Designing a minibinder against a Micrococcales polyketide cyclase

A lone tryptophan on a beta strand marks this site on a polyketide cyclase from Micrococcales, with aromatic neighbors nearby and charged residues around them. The binder is a three-helix protein of 73 residues. Every structure and binding effect described here is a computed prediction, not a measurement.

Target: MTTYESTTTIDVPAAELFAYLSDVDNLPTYFPRVTSAKRTEGDKVTVTARIEHDGEQRDVEGEAWIKVEQADKTLTWGSQGPNNYTGQVDLDPIDDSSCSATVRISTDRQGDRIQDGVDEAVAGIKEAAEKAHA

Starting binder: NNNSLIKKALKFLEEFEDDDEEYEKVMKLFKKIMKDFLKELEEKGNKGGMAIMFYLALFMFDMFYDALKKLLQ

A model of the two together, with the target as the first chain:
């Protein structure tokens, strides 16, 4: 199990960013073809996506968990899959209009590109969040 | 050099390849799905969504693995 992380500053209040990230109803807005995401029991979430396979549209359903570890600060998520993936974001307020965000991936896999992926992700989250908030 | 985020995401998924035949069939299907989703976001100019989707690619693969495996049977 290896953990990869990257940190940036985001010009969005921590509480607003956390509320947006923790609301599973927002998943379809980032993920084309996710048609529903619902909390079912406890921290469990069922996610449905429509994909194209062999020229036909097909619905696939996955199960994940998304947990508020600490309100306005720490969100974790994962699923039962072959790579033992866990994701995490930690938000620390800087002032009333900005926060520090640390994004993490934990997995059984190792590779140089995993860290590059986490770095790319945090830069993109910053850009998207600041654009939407401005 | 215009290495699109799509190429970076697919290259990232190479770190999670495996020798298992069934696993690789699912990964191949998933890479096609990821490419389609990322192209849709790119056409809409949603670079932030592309970055978030890239970050969550492995999460999505693990989350949908069993469903995609059944689809291929």
């Amino acid at each position: 199990m290896t953990t990869y992380e990257s940190t940036t500053t985001i010009d969005v209040p921590a509480a607003e960013l956390f509320a947006y990230l923790s609301d599973v109803d927002n998943l379809p807005t980032y993920f084309p073809r996710v048609t529903s995401a619902k909390r079912t029991e406890g921290d469990k979430v069922t996610v449905t996506a429509r994909i194209e396979h062999d020229g036909e549209q097909r619905d696939v359903e996955g199960e994940a968990w998304i947990k508020v570890e600490q309100a306005d600060k720490t969100l974790t998520w994962g699923s039962q899959g072959p790579n033992n993936y866990t994701g995490q974001v930690d938000l620390d307020p800087i002032d009333d209009s900005s926060c520090s965000a640390t994004v993490r991936i934990s997995t059984d896999r190792q590779g140089d590109r995993i860290q590059d992926g986490v770095d790319e992700a945090v830069a993109g989250i910053k850009e998207a969040a600041e654009k939407a908030h401005a | 050099n215009n290495n699109s985020l799509i190429k970076k995401a697919l290259k990232f998924l190479e770190e999670f390849e495996d020798d298992d035949e069934e696993y690789e069939k699912v990964m191949k299907l998933f890479k096609k799905i990821m490419k389609d989703f990322l192209k849709e976001l790119e056409e809409k100019g949603n670079k932030g969504g592309m970055a978030i989707m890239f970050y969550l690619a492995l999460f999505m693969f693990d989350m949908f693995y069993d469903a995609l495996k059944k689809l291929l049977q």

Binder helix 3 lies against target Trp77, Phe31 and Tyr85. Helix 1 meets target Arg109 and Arg113, and helix 2 meets target Pro32 and Arg33. Below, residues belong to the binder unless labelled as the target's. Each trial modifies the incumbent, meaning the best design so far.

Trial 1 makes p.Ile52Val, p.Met53Leu, p.Leu68Ala and p.Leu71Tyr in helix 3. The model suggests that they leave affinity lower than before. Tyr71 adds a hydrogen bond to the backbone of target His53, but Val52 no longer reaches target Ile125 and Ala68 has no steady partner. The lost hydrophobic packing may outweigh the new bond.

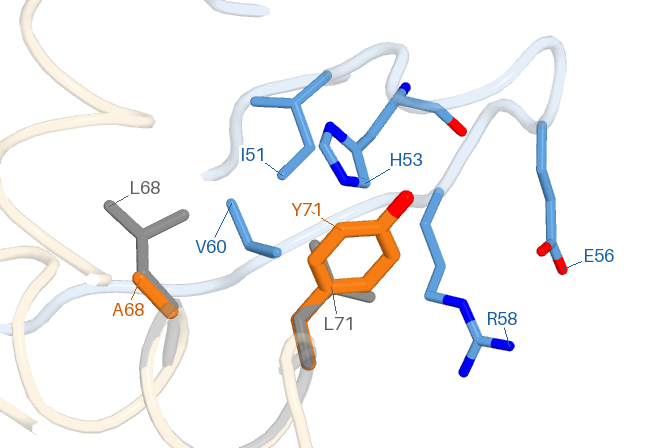
Substitutions p.Leu71Tyr and p.Leu68Ala, old side chains gray and new ones orange, with target Ile51, His53, Arg58 and Val60 in blue. Only one of the repeated predictions is pictured each time, with dashes for its possible hydrogen bonds; the discussion ignores those that don't recur across predictions.

Trial 2 combines p.Phe37Trp, p.Gly48Lys, p.Tyr55Asp and p.Leu58Ile. Per the model, binding moves downward. Lys48 forms a salt bridge with target Glu127, but Asp55 gives up the tyrosine's packing against target Trp77, Val103 and Ile105. Stripping water from a carboxylate in such nonpolar surroundings is plausibly costly.

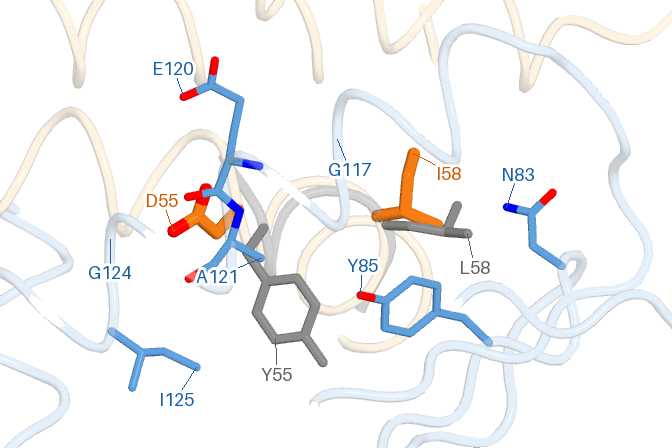
Substitutions p.Tyr55Asp and p.Leu58Ile with target Asn83, Tyr85 and Ala121.

Trial 3 introduces p.Lys11Ala, p.Phe16Ala, p.Asp18Leu and p.Ala67Phe. The variant shows reduced predicted binding. Ala16 falls short of target Ile114, and Leu18 cannot keep the aspartate's salt bridge to target Arg109. Phe67 spreads over target Asp59, Val60 and Glu61, apparently without compensating.

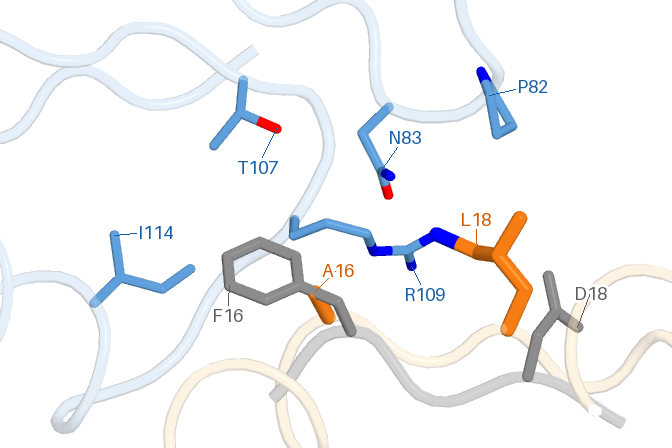
Substitutions p.Phe16Ala and p.Asp18Leu with target Arg109 and Ile114.

Trial 4 pairs p.Leu58Ile with p.Met60Leu in helix 3. For modelled binding, the pair is about neutral. Ile58 still rests against target Asn83 and Tyr85, and Leu60 against target Phe31, as fits an exchange of similar hydrophobic side chains. The starting design remains the incumbent.

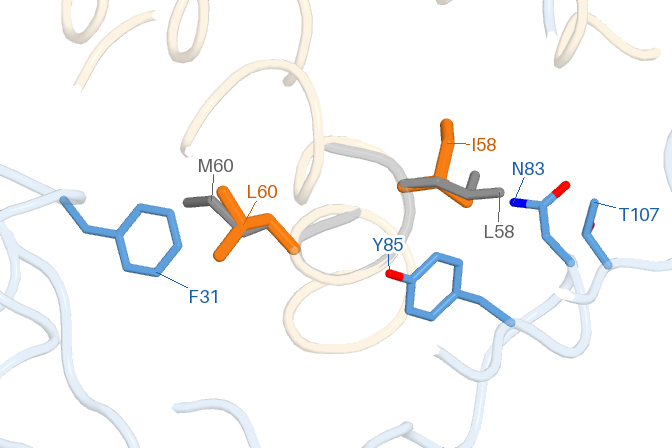
Substitutions p.Leu58Ile and p.Met60Leu with target Phe31, Asn83 and Tyr85.

Trial 5 makes p.Phe37Ile and p.Tyr55Gly. The model puts affinity higher than before, and both carry forward. In helix 2, Ile37 touches target Pro32 as well as Arg33. Gly55 surrenders the tyrosine's extensive packing and its hydrogen bond to the backbone of target Arg104, while Ile52 gains target Phe31 and the Gly48 backbone bonds to target Glu127. Removing the ring may let helix 3 seat better, though neither substitution is tested alone.

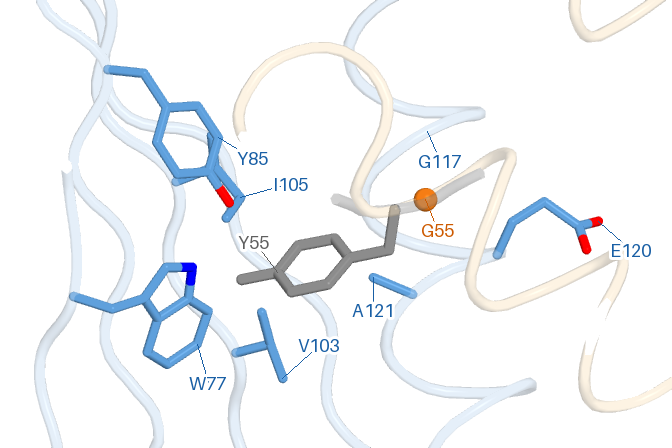
Substitution p.Tyr55Gly with target Trp77, Val103, Ile105 and Ala121.

Trial 6 tries p.Lys11Asp and p.Met63Ile. Relative to the new incumbent, computed binding moves neither up nor down, so neither is kept. Asp11 removes a positive charge beside target Arg113, while Ile63 loses packing with target Val47 and Glu63. The effects could cancel or both be small.

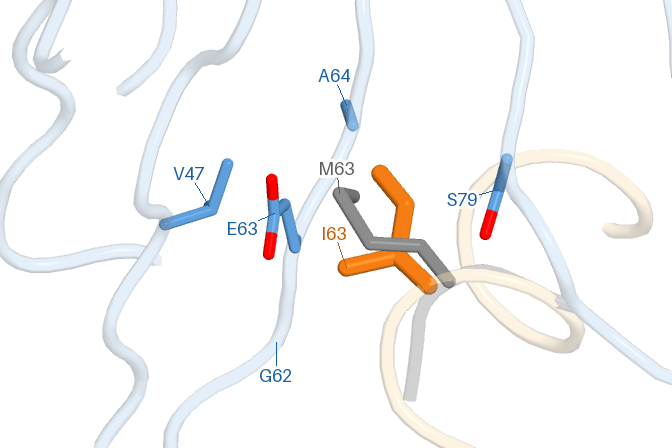
Substitution p.Met63Ile with target Val47, Gly62, Glu63 and Ala64.

Trial 7 introduces p.Leu41Ile and p.Ala51Leu. This variant is predicted to bind more weakly. Ile41 keeps target Pro32, and Leu51 now presses on target Ala123 and Gly124, but the Gly48 bond to target Glu127 disappears. The added bulk may hold helix 3 away from that target helix.

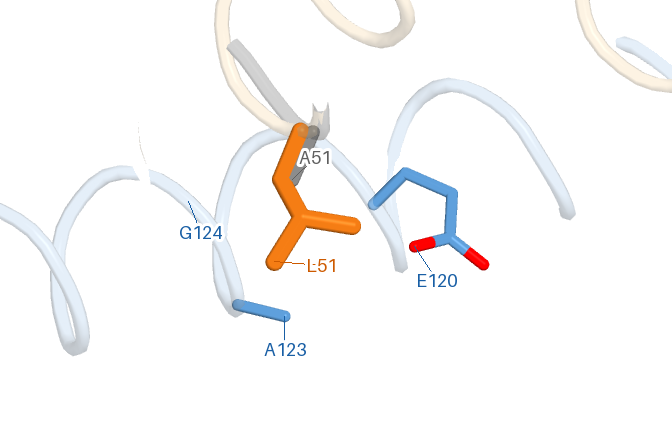
Substitution p.Ala51Leu with target Glu120, Ala123 and Gly124.

Trial 8 combines p.Leu5Arg, p.Ile33Val, p.Asp36Asn and p.Ile37Ser. The set is roughly neutral for predicted binding and is not kept. Arg5 trades packing for a salt bridge with target Glu120, Val33 retains target Ile51, and Ser37 keeps only target Pro32. Position 37 seems not to need a large side chain.

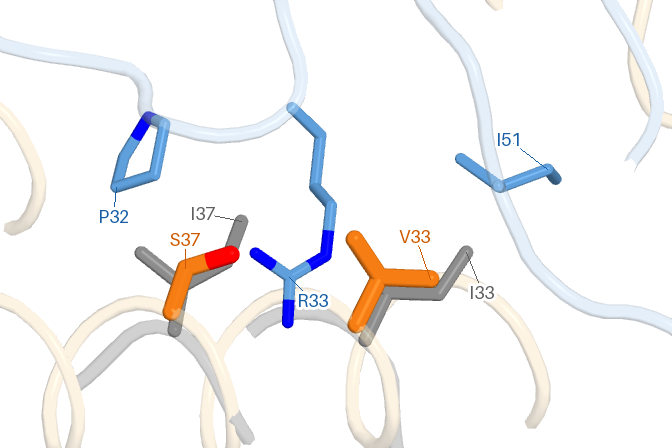
Substitutions p.Ile37Ser and p.Ile33Val with target Pro32, Arg33 and Ile51.

Trial 9 pairs p.Phe16His with p.Leu41Phe. The model suggests that affinity ends up lower. Phe41 still meets target Pro32, while His16 holds target Arg109 but loses target Ile114. A polar imidazole probably suits that isoleucine less well than a phenyl ring does, although Phe41 may share the blame.

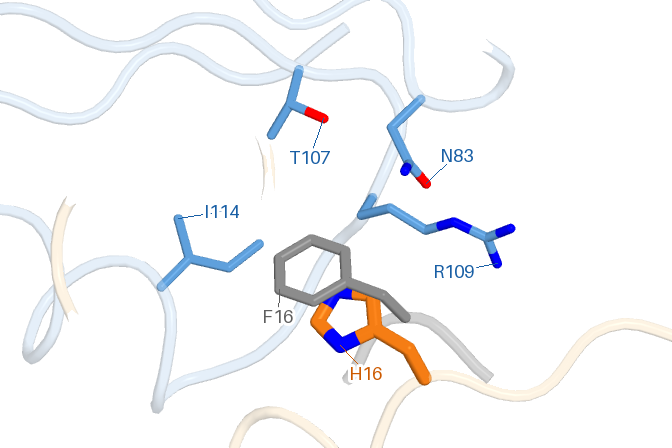
Substitution p.Phe16His with target Arg109 and Ile114.

Trial 10 makes p.Lys8Gly and p.Ala67Arg. Per the model, binding drops below the incumbent's. Lys8 has little target contact to lose, but glycine could destabilize helix 1. Arg67 shifts from target Val60 to target Glu61 without forming a salt bridge. The contacts offer no clear cause.

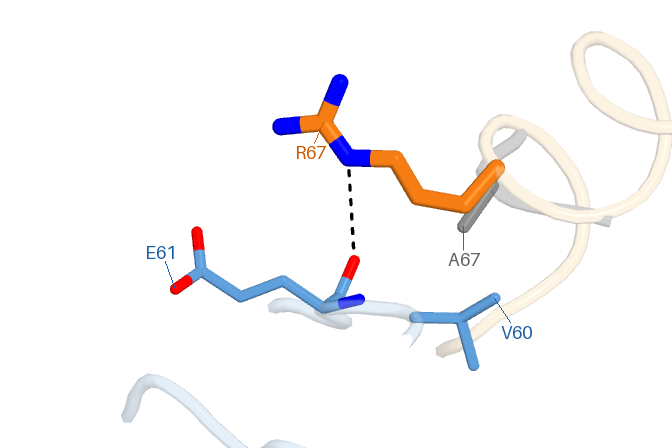
Substitution p.Ala67Arg with target Val60 and Glu61.

Trial 11 introduces p.Ile37Phe, p.Gly48Ala, p.Phe54Met and p.Gly55Leu. The variant shows reduced binding in the model. Leu55 reaches target Val103 and Ile105, yet Leu56 leaves target Trp77. Ala48 loses the bond to target Glu127, Met54 loses target Asp116, and Phe37 loses target Pro32. Refilling position 55 may displace its neighbors, though the other substitutions blur the picture.

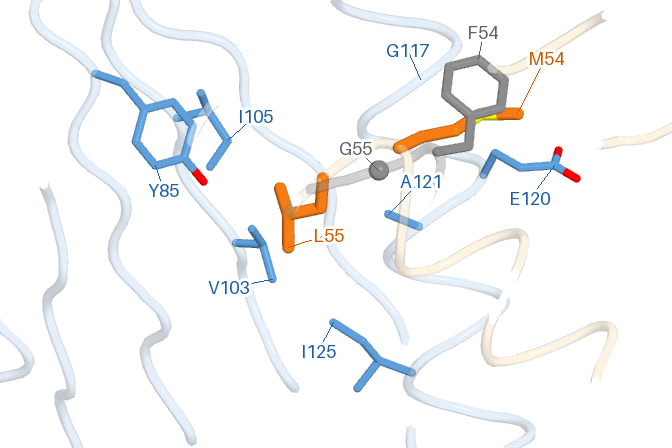
Substitutions p.Gly55Leu and p.Phe54Met with target Val103, Ile105, Glu120 and Ala121.

Trial 12 combines p.Lys8Glu, p.Tyr23Glu, p.Ile33Leu and p.Ala51Lys. For predicted binding, they are detrimental. Salt bridges form from Glu23 to target Arg109 and from Lys51 to target Glu127, but the Tyr23 hydrogen bond to target Asn83 goes, along with some helix 1 packing. Exposed ion pairs often contribute little, which may apply here.

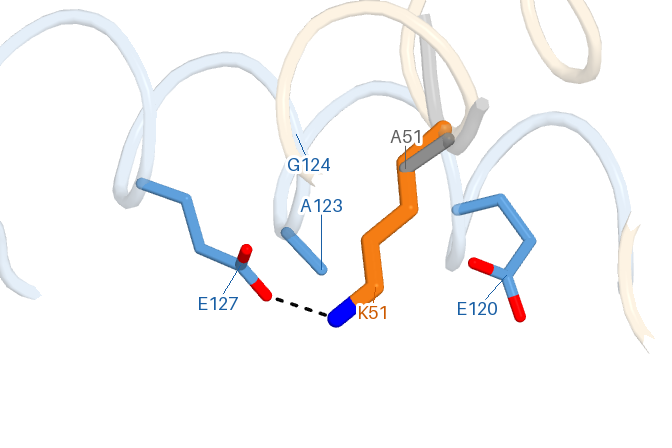
Substitution p.Ala51Lys with target Glu120, Gly124 and Glu127.

Trial 13 tries p.Phe16Met and p.Met63Asn. The model leaves affinity about where it was, and the incumbent stays. Met16 preserves contact with target Arg109 and Ile114, suggesting that a ring is optional. Asn63 exchanges much of the methionine's packing for hydrogen bonds to the backbone of target Glu63 and Ala64, perhaps an even trade.

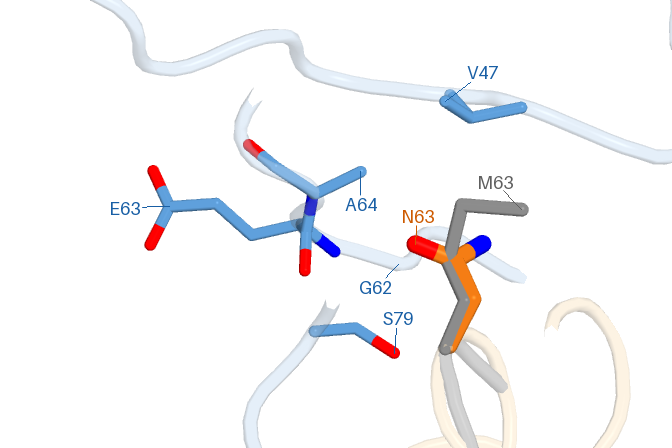
Substitution p.Met63Asn with target Glu63, Ala64 and Ser79.

Trial 14 makes p.Asp18Trp, p.Gly55Met, p.Phe59Leu and p.Leu72Gln. Computed binding moves sharply downward. Leu59 lacks the phenyl ring's contacts with target Ala64 and Trp77, and Leu56 also leaves that tryptophan as Met55 adds bulk next door. Trp18 forfeits the salt bridge to target Arg109. Disturbing the center and edge together could explain the size of the fall.

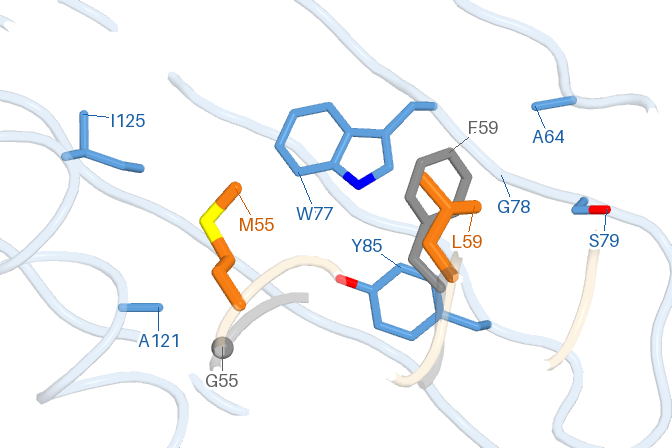
Substitutions p.Phe59Leu and p.Gly55Met with target Ala64, Trp77, Tyr85 and Ala121.

Trial 15 introduces p.Phe16Tyr, p.Tyr23Phe, p.Leu58Arg and p.Phe59Glu. The variant shows greatly reduced predicted binding. The model cannot place it reliably, so its contacts are unknown. In the incumbent, Leu58 and Phe59 both lie against target Tyr85, and putting charges into that aromatic region is a likely cause.

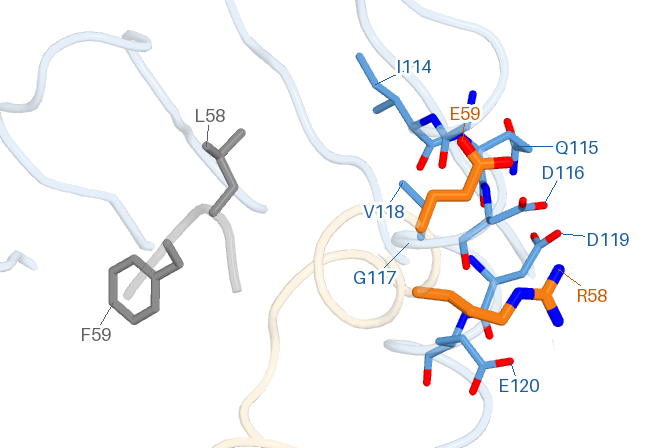
Substitutions p.Phe59Glu and p.Leu58Arg, overlaid on the incumbent's pose, with target Arg113 through Glu120.

Trial 16 pairs p.Phe12Met with p.Phe16Leu in helix 1. The expected effect on binding is about neutral, and neither is kept. Leu16 retains target Arg109 but loses target Ile114, which Met12 still covers and Leu58 now reaches. Nonpolar neighbors seem able to share that job.

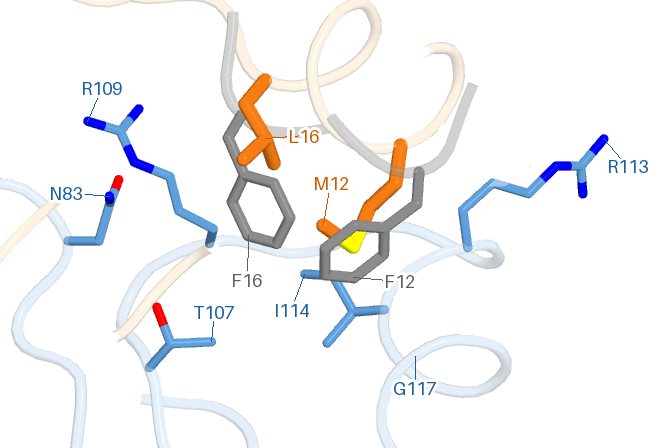
Substitutions p.Phe12Met and p.Phe16Leu with target Arg109, Arg113 and Ile114.

Trial 17 tries p.Leu5His and p.Leu58Thr. The model suggests essentially unchanged affinity, so the incumbent stands. His5 adds a hydrogen bond to target Glu120. Thr58 loses target Thr107 but keeps target Asn83 and Tyr85, so a smaller uncharged residue appears acceptable there.

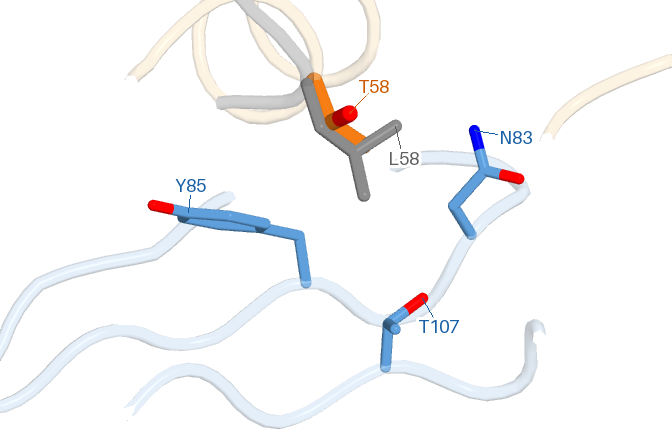
Substitution p.Leu58Thr with target Asn83, Tyr85 and Thr107.

Trial 18 combines p.Met53Thr, p.Phe54Ile, p.Asp62Glu and p.Phe64Trp in helix 3. Per the model, binding declines. Trp64 adds a hydrogen bond to the backbone of target Val47, but Thr53 loses target Phe31, Ile54 loses target Asp116 and Gly117, and the longer Glu62 drops the bond to the backbone of target Tyr85. Thinner packing is one plausible reason.

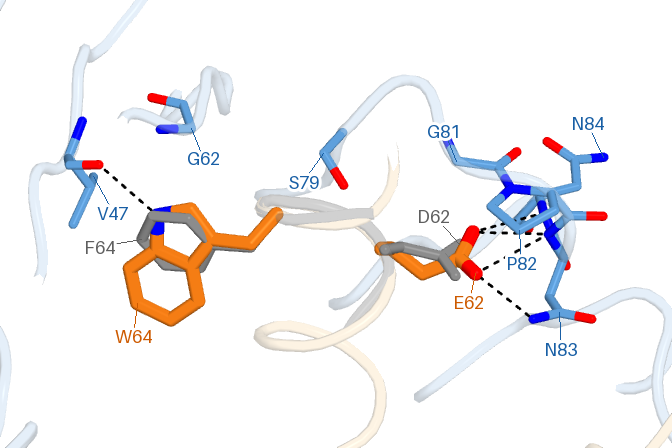
Substitutions p.Asp62Glu and p.Phe64Trp with target Val47, Ser79 and Asn83.

Trial 19 makes p.Lys11Asp, p.Leu56Phe, p.Leu58Ile and p.Met60Leu. The variant shows improved predicted binding and becomes the incumbent. Phe56 keeps target Phe31 and Trp77 and extends to target Ala121 and Ile125, plausibly filling that hydrophobic space better than leucine. Asp11 removes the like charge beside target Arg113, while Ile58 and Leu60 keep their main partners. These three appear in earlier neutral variants, which points toward Phe56 without isolating it.

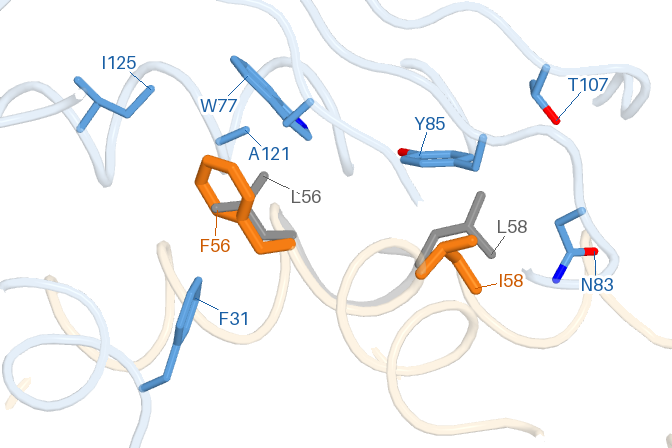
Substitutions p.Leu56Phe and p.Leu58Ile with target Phe31, Trp77, Tyr85 and Ile125.

That variant is the best overall and is predicted to bind far better than the start. It carries p.Lys11Asp, p.Phe37Ile, p.Tyr55Gly, p.Leu56Phe, p.Leu58Ile and p.Met60Leu.

Final binder: NNNSLIKKALDFLEEFEDDDEEYEKVMKLFKKIMKDILKELEEKGNKGGMAIMFGFAIFLFDMFYDALKKLLQ

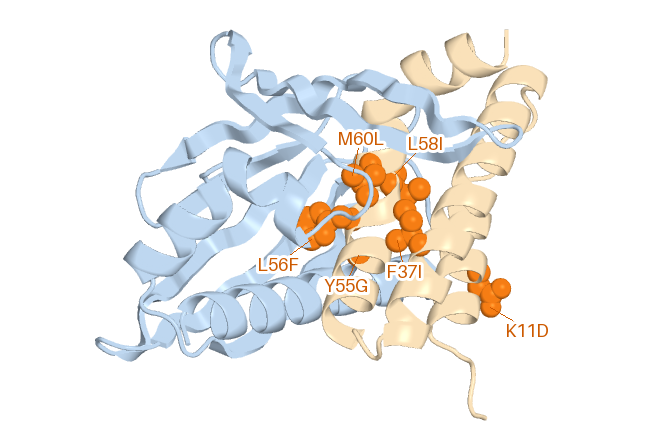
The whole final complex, with the target pale blue, the binder pale orange and side chains that differ from the start as orange spheres.

The predictions favor a binder whose helix 3 carries a closely fitted hydrophobic face. That means phenylalanines at 56 and 59 against target Trp77, nonpolar residues at 52, 53 and 60 around target Phe31, and Phe64 on the target's strands. They favor small residues at 48, 51 and especially 55, where the helix passes the target's own, and they keep Asp62 hydrogen bonded to target Asn83. Position 58 tolerates leucine, isoleucine or threonine, and 63 tolerates methionine, isoleucine or asparagine.

At the edge, the predictions favor nonpolar side chains at 12 and 16 near target Ile114, Asp18 paired with target Arg109, and Tyr23 bonded to target Asn83. They argue against charges at 55, 58 or 59, added bulk at 51, 55 or 67, and trading established packing for new salt bridges. Because the substitutions always come in groups, each single-position preference is an inference.